A nanobody against the anti-sigma F factor antagonist

Target, the anti-sigma F factor antagonist from Bacillota: MATEYQVENRTLYVRLDGELDHHLAERVRHKCDVILKSYPIRDIEFDFKNTGFMDSSGVGMILGRYKQLKPLGGTVSVVNVNDVVKRIVHMAGLHKIINER

Starting nanobody, numbered sequentially rather than by an antibody scheme: EVQLVESGGGLVQPGGSLTLSCAASGFTISPSGAAWYRQAPGKKRELVAGIDAGGATKYMDSVKGRFTISRDNAKNSVYLQMNSLRAEDTAVYYCATELTDYDDDDDDDTKITLWGQGTLVTVSS

This is the structural model for those sequences.
Amino acid sequence: MATEYQVENRTLYVRLDGELDHHLAERVRHKCDVILKSYPIRDIEFDFKNTGFMDSSGVGMILGRYKQLKPLGGTVSVVNVNDVVKRIVHMAGLHKIINER
Amino acid sequence: EVQLVESGGGLVQPGGSLTLSCAASGFTISPSGAAWYRQAPGKKRELVAGIDAGGATKYMDSVKGRFTISRDNAKNSVYLQMNSLRAEDTAVYYCATELTDYDDDDDDDTKITLWGQGTLVTVSS
């Protein structure tokens, strides 16, 4: 139904819902910014189980989270990606800086 | 820091009892519901028991009559009394609560699930 956020052991888990386009990317960016101010987050994991596509806005949002966490020694991960999203991750070069699981 | 801390896990024989505690720090739990989940090796995390802000409770079928969830808002804590333990109850038990992040955007308020680090319960002969 909607994007969900969970915090456990300094990891923020984001379950995306729907295409990760400009609209969703901006909402997720904003919510991540708010959560990181309130919670001691080191790592973020994006769950693509309900997301079959992303555009350049989605790529930028993920890259922005990587840049946000890197000074803290933190990581960004993506999980449950389909073949389409996996290709986008690789074409955008994100695989060089994030974890795929 | 904002966190939930579980305690009370351990090794117990079948038929035994344990009381799990979940203490909230850095925030007040009373406006929120809370729940206990468990995760056995290789399995997905499953809801065991829940209690809402008003004290209403719910339980998974396999623990009804054996487990009791309760809350003590003055101690900022939630408890799970586990009786008549079975080998199938072996798992890491997690406390969780929902917090609301109030946002001025047009979208719904964001619900954030906060998890504790877990406490291991082992039921073994």
């Amino acid at each position: 139904m909607a994007t969900e956020y969970q915090v456990e052991n300094r990891t923020l888990y984001v379950r995306l819902d729907g295409e990760l386009d400009h609209h969703l990317a901006e909402r997720v960016r904003h919510k991540c910014d708010v959560i990181l101010k309130s919670y001691p987050i080191r790592d973020i994991e994006f769950d693509f189980k309900n997301t079959g596509f992303m555009d350049s806005s989605g790529v930028g949002m993920i890259l922005g989270r990587y840049k946000q966490l890197k000074p803290l020694g933190g990581t960004v991960s993506v999980v449950n990606v389909n073949d389409v999203v996996k290709r986008i991750v690789h074409m955008a070069g994100l695989h060089k800086i994030i974890n795929e699981r | 820091e904002v966190q939930l801390v579980e305690s009370g896990g351990g090794l117990v024989q079948p038929g035994g009892s344990l009381t799990l505690s979940c203490a909230a720090s850095g925030f007040t739990i009373s406006p929120s519901g809370a729940a206990w989940y468990r995760q056995a090796p290789g399995k997905k995390r499953e809801l065991v028991a829940g209690i809402d802000a008003g004290g209403a409770t719910k339980y998974m079928d396999s623990v009804k009559g054996r487990f009791t969830i309760s809350r003590d808002n003055a101690k900022n804590s939630v408890y799970l009394q586990m009786n008549s333990l079975r080998a199938e109850d072996t798992a890491v038990y997690y406390c969780a609560t929902e917090l609301t992040d109030y946002d001025d955007d047009d979208d719904d308020d964001t619900k954030i699930t906060l998890w504790g680090q877990g406490t291991l319960v082992t039921v073994s002969s």

All structures and binding outcomes here were computed, and none was measured.

The first candidate carried L99→F and L114→I in the binder's third hypervariable loop, CDR3. Both leucines lay against target Y39, and L114 also met target V7. Predicted affinity stood below that of the starting design, which remained the incumbent. No reliable pose emerged, so a poorer fit around Y39 was only a possible explanation.

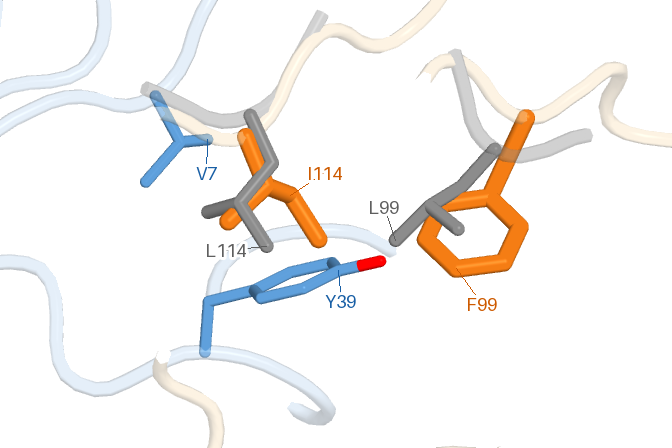
L99→F and L114→I beside target V7 and Y39, with old side chains gray, new ones orange and target residues blue. Throughout, dashed lines are the polar contacts of just the one model drawn; the text counts only contacts that most of the models share.

Next came D105→H, D108→W and T113→N, also in CDR3. The aspartates grazed target H30 and K31, while T113 paired its backbone with target Y5 and V7 and leaned on Q6. Predicted binding was severely impaired, and the pose was uncertain. Asparagine, a poorer strand former than threonine, may have loosened the pairing.

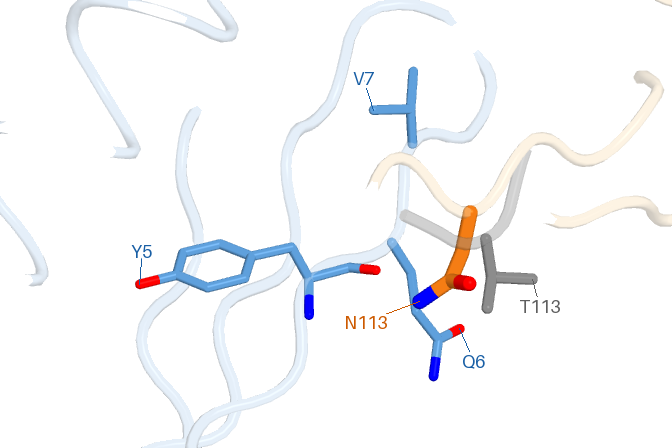
T113→N, overlaid on the incumbent's pose, near target Y5, Q6 and V7.

D107→A, T110→A and K111→Y altered the middle of CDR3. D107 had no stable contact, T110 touched target Y5 and hydrogen-bonded to K31, and K111 brushed Y5. The modelled interface became much weaker. With no dependable pose, removal of the threonine hydroxyl was one suspect among several.

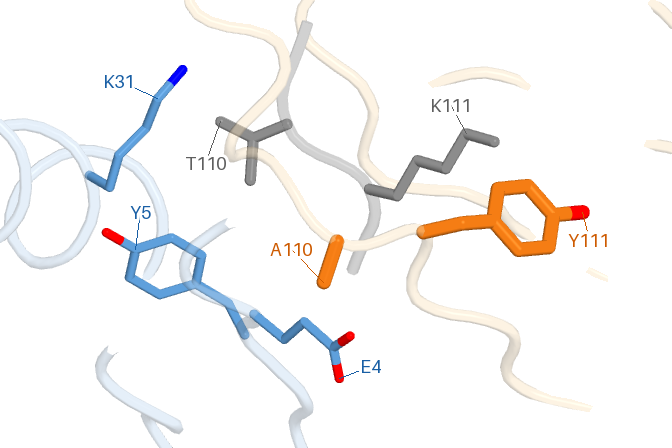
T110→A and K111→Y near target E4, Y5 and K31.

Another candidate joined A34→G in CDR1 to D101→F and Y102→P in CDR3. Only D101 had reached the target, skimming K31 and V34. This binder was predicted to stick better and became the incumbent. F101 rested on target S38 and P102 grazed V34, while G34 made no lasting contact. Nonpolar rings plausibly suited this target helix, although no mutation was isolated.

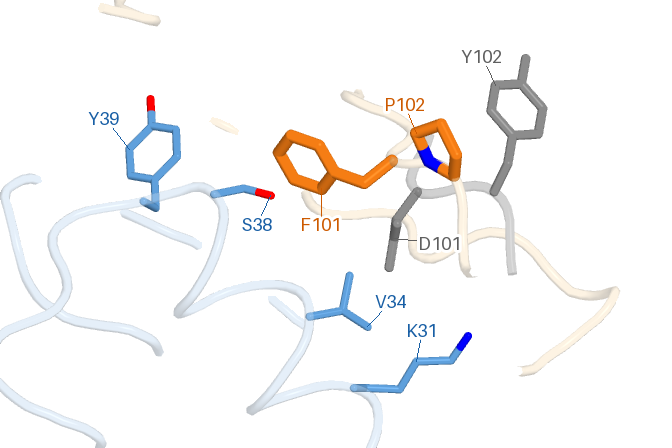
D101→F and Y102→P near target K31, V34, S38 and Y39.

D105→Q and T113→E replaced residues lying against target H30 and Q6, respectively. With them introduced, predicted binding weakened. Both contacts survived, and E113 gained a hydrogen bond to Q6 while the binder's framework W115 lost its own, suggesting competition for one partner.

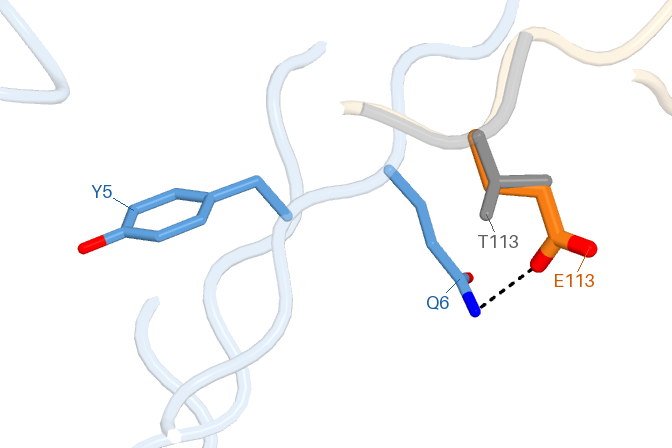
T113→E beside target Y5 and Q6.

S30→R changed a CDR1 residue outside the interface, and T113→I changed the strand residue over target Q6. Computed affinity increased, and both were kept. R30 found no steady partner, and I113 preserved the backbone pairing and the Q6 contact. Isoleucine's β-branched side chain may have steadied the strand.

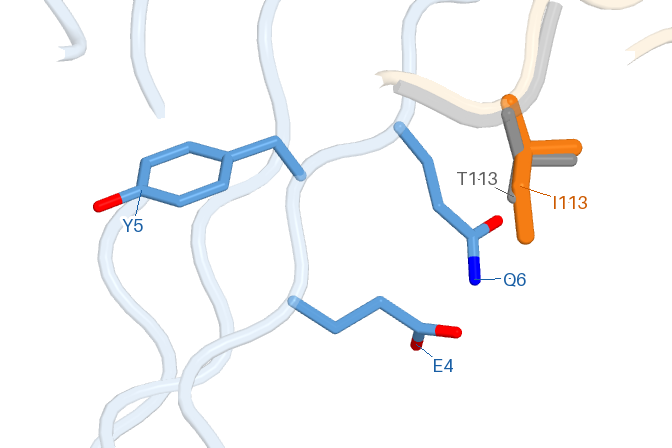
T113→I beside target E4, Y5 and Q6.

D105→Q returned with K111→E. The aspartate lay on target H30, and the lysine just reached target Y5. Predicted affinity stood far below the incumbent's. Local contacts were unchanged, although binder E1 left target P40. Charge reversal in an already acidic loop may have been costly, but the contacts did not explain so large a loss.

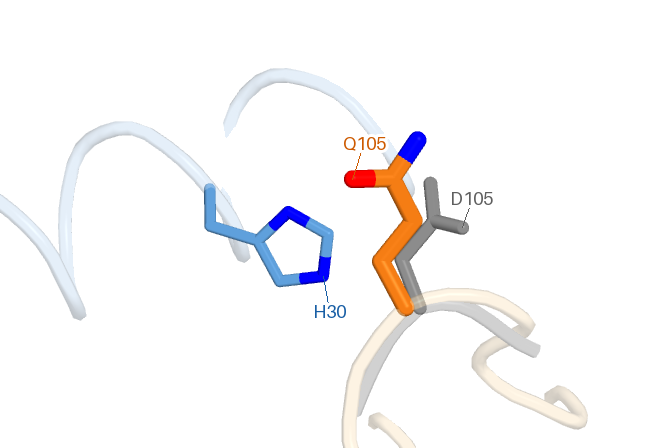
D105→Q beside target H30.

D52→S, at a CDR2 position away from the target, accompanied T110→D, whose threonine hydrogen-bonded to target K31 and touched V34 and I35. Predicted binding was roughly preserved, and the incumbent stayed. D110 formed a salt bridge with K31 and a hydrogen bond to the backbone of target T3. Binder V2 and D108 lost hydrogen bonds, perhaps cancelling the gain.

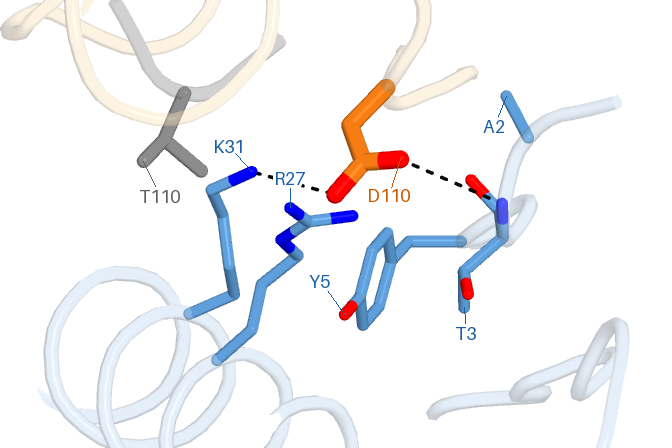
T110→D near target T3, Y5, R27 and K31, with the old binder overlaid on the new pose.

The next candidate bore I29→Y, F101→D and D105→L. I29 in CDR1 had no regular partner, F101 covered target I35 and S38, and D105 met H30. The computed interface became far weaker, with no trustworthy pose. Putting a charge beside nonpolar I35 was a plausible cause.

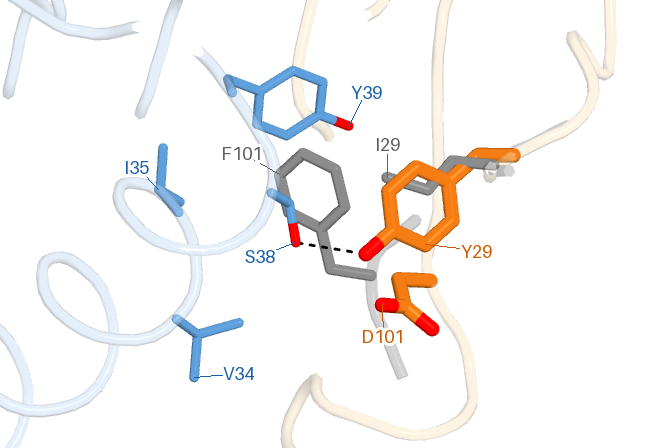
F101→D and I29→Y, with target V34, I35, S38 and Y39.

T100→P, T110→D and I112→L followed in CDR3. T100 lay clear of the target, T110 met its K31, V34 and I35, and I112 its Y5, V7 and I35. This binder was expected to stick better and took over as incumbent. D110 bridged to target R27 and K31 and bonded to the T3 backbone, while L112 exchanged V7 for Y39. Since T110→D had brought no gain alongside D52→S, the leucine or loop stiffening by the noncontacting P100 may have contributed.

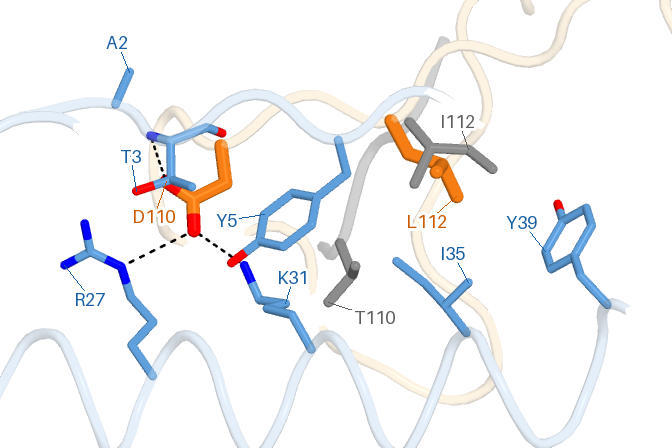
T110→D and I112→L near target T3, R27, K31, I35 and Y39, with the old binder overlaid on the new pose.

D110→H replaced that bridging aspartate, and I113→L replaced the paired strand residue, then resting on target E4. Once they were introduced, modelled binding weakened sharply. H110 kept the bond to target T3 but neither salt bridge, and binder D108 lost its bridge to K31. L113 remained paired, so lost charge complementarity seemed the likelier cause.

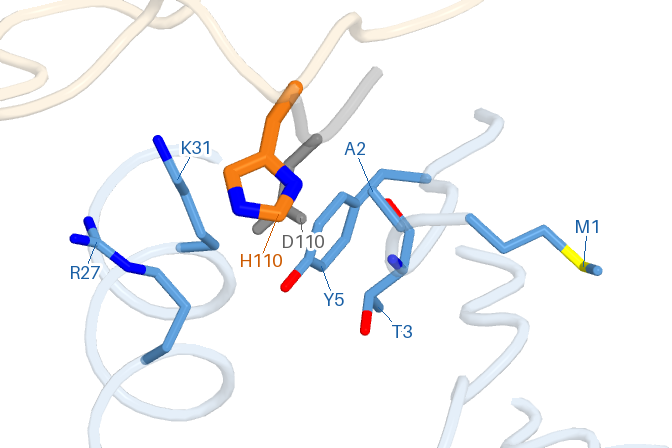
D110→H near target T3, Y5, R27 and K31.

P102→F and L114→K changed a proline set against target V34 and S38 and a leucine against target V7 and Y39. Predicted affinity decreased greatly. F102 shifted from V34 to Y39, K114 lost Y39, and binder K111 lost its backbone bond to target T3. Lysine's charge probably suited the nonpolar patch poorly.

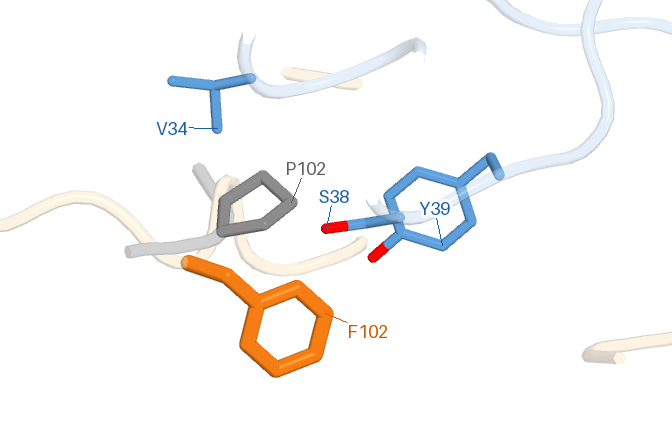
P102→F beside target V34, S38 and Y39.

L99→V and L114→V shortened the two leucines on target Y39, the second of which also touched V7. Predicted affinity stood above the incumbent's, and both were carried forward. The valines made lighter contact, but binder E1 now touched Y39 and V2 gained a backbone hydrogen bond to it. Smaller side chains may have let the binder's N-terminus settle closer.

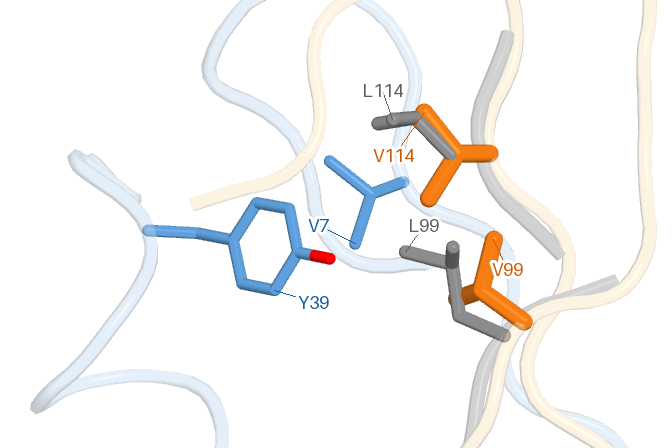
L99→V and L114→V beside target V7 and Y39.

T28→S and P31→I altered CDR1 residues with no persistent target contact. Computed binding was improved, and this candidate became the incumbent. The contacts stayed the same and offered no explanation.

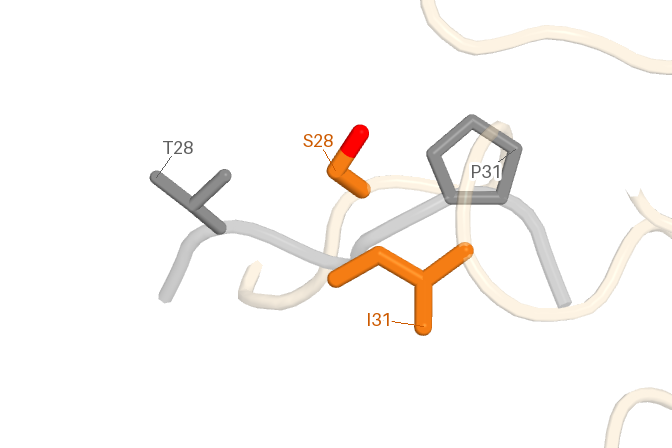
T28→S and P31→I, with the old binder overlaid on the new pose.

I29→G, F101→D and P102→D came next. I29 lay outside the interface, F101 touched target Y5, K31 and I35, and P102 touched V34 and S38. The predicted interface became much weaker. D101 formed a salt bridge with K31, and D102 disengaged. The ion pair apparently could not repay the lost nonpolar packing.

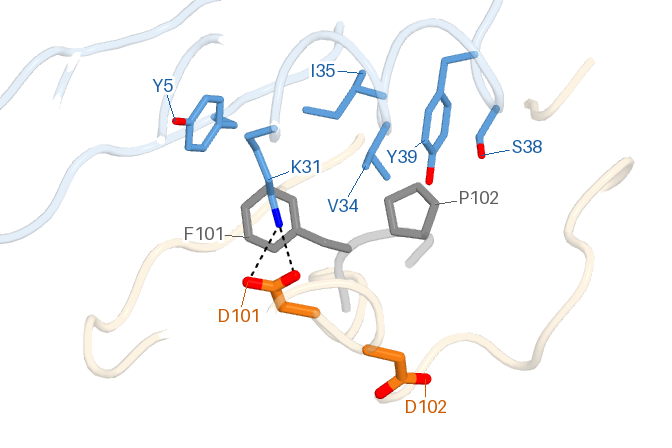
F101→D and P102→D near target Y5, K31, V34, I35 and S38.

D103→L, D105→G and D109→L removed CDR3 carboxylates. D103 had hydrogen-bonded to target H30 and touched V34, while the others skimmed H30 and A2. This binder was predicted to stick worse. L103 and G105 fell out of contact, and although binder D104 took up a bond to H30, it seemed an incomplete substitute.

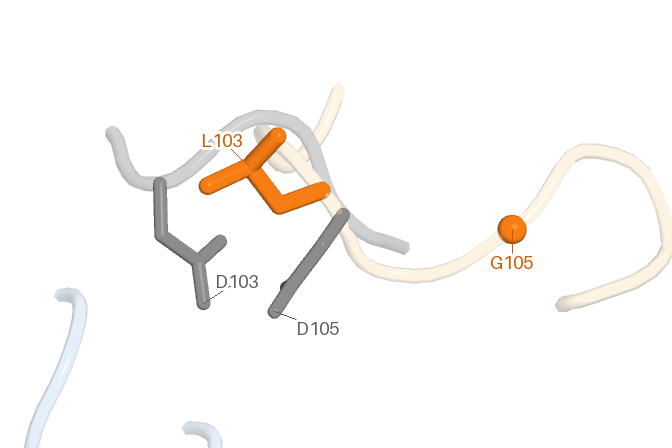
D103→L and D105→G, with the old binder overlaid on the new pose.

D52→S and A53→P in CDR2 came with P100→S in CDR3, all at positions lacking stable target contacts. With these introduced, predicted binding weakened. The new residues also stayed clear, but binder E1 and V2 each lost an interaction with target Y39, hinting at an indirect effect of loop shape.

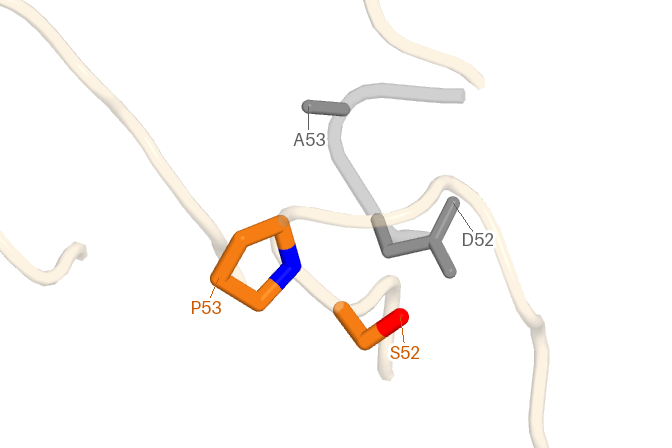
D52→S and A53→P in the binder.

D103→R and V114→Y replaced the aspartate bonded to target H30 and the valine on target Y39. Computed affinity decreased steeply. R103 merely brushed H30, and Y114 reached V7 and Y39 while the binder's N-terminus loosened its hold on Y39. Both the lost bond and crowding could have contributed.

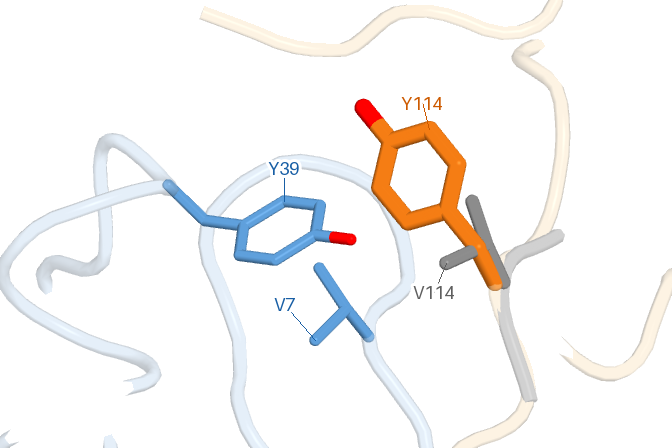
V114→Y beside target V7 and Y39.

P102→I, D106→T and K111→D changed the proline on target V34 and S38, an aspartate bridged to K31, and a lysine paired through its backbone with T3 and Y5. Predicted affinity stood far below the incumbent's. No convincing pose was available to explain this, although the other candidate with an acid at binder position 111 had also fared badly.

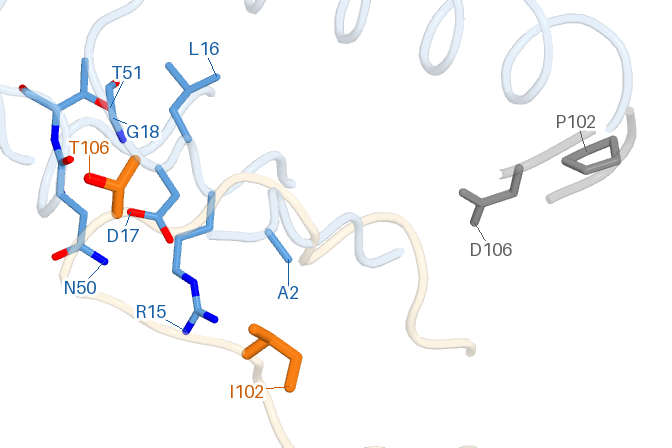
P102→I and D106→T, overlaid on the incumbent's pose, with target residues including A2, R15, D17 and N50.

The best design overall was the candidate that added T28→S and P31→I. It also carried S30→R, A34→G, L99→V, T100→P, D101→F, Y102→P, T110→D, I112→L, T113→I and L114→V. Its interface was modelled with confidence, and its predicted binding far exceeded that of the start.

Its sequence: EVQLVESGGGLVQPGGSLTLSCAASGFSIRISGGAWYRQAPGKKRELVAGIDAGGATKYMDSVKGRFTISRDNAKNSVYLQMNSLRAEDTAVYYCATEVPFPDDDDDDDDKLIVWGQGTLVTVSS

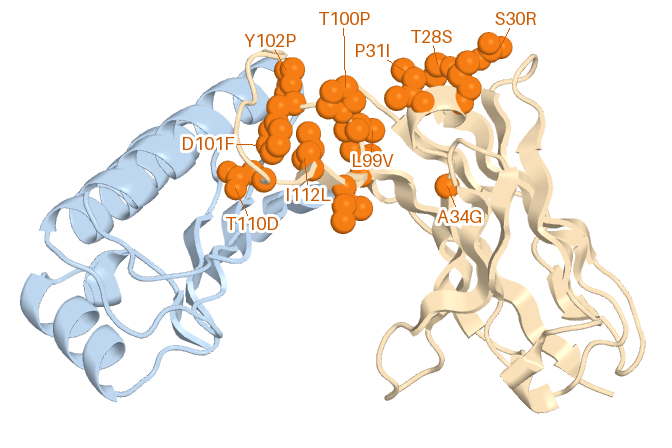
The final complex, with the target pale blue, the binder pale orange and side chains changed from the start as orange spheres.

The predictions favored a binder whose residues 111 to 115 paired as a strand with target T3, Y5 and V7. Within that strand they favored lysine over acids at 111, an aliphatic residue at 112, β-branched isoleucine at 113 and compact valine at 114. Together with binder V99, that valine appeared to leave room for the N-terminus at target Y39. Framework W115 and R45, never varied, met target Q6 and E8.

Along the target helix, the favored binder placed F101 and P102 on the nonpolar surface around V34 and I35, and offered aspartates at 103 for target H30, at 106 and 108 for K31, and at 110 for both R27 and K31. Because mutations came in groups, these preferences remained inferences. On that evidence, the predictions favored avoiding acids at binder positions 101, 102 and 111, bulk or charge at 114, and loss of the carboxylates at 103 and 110.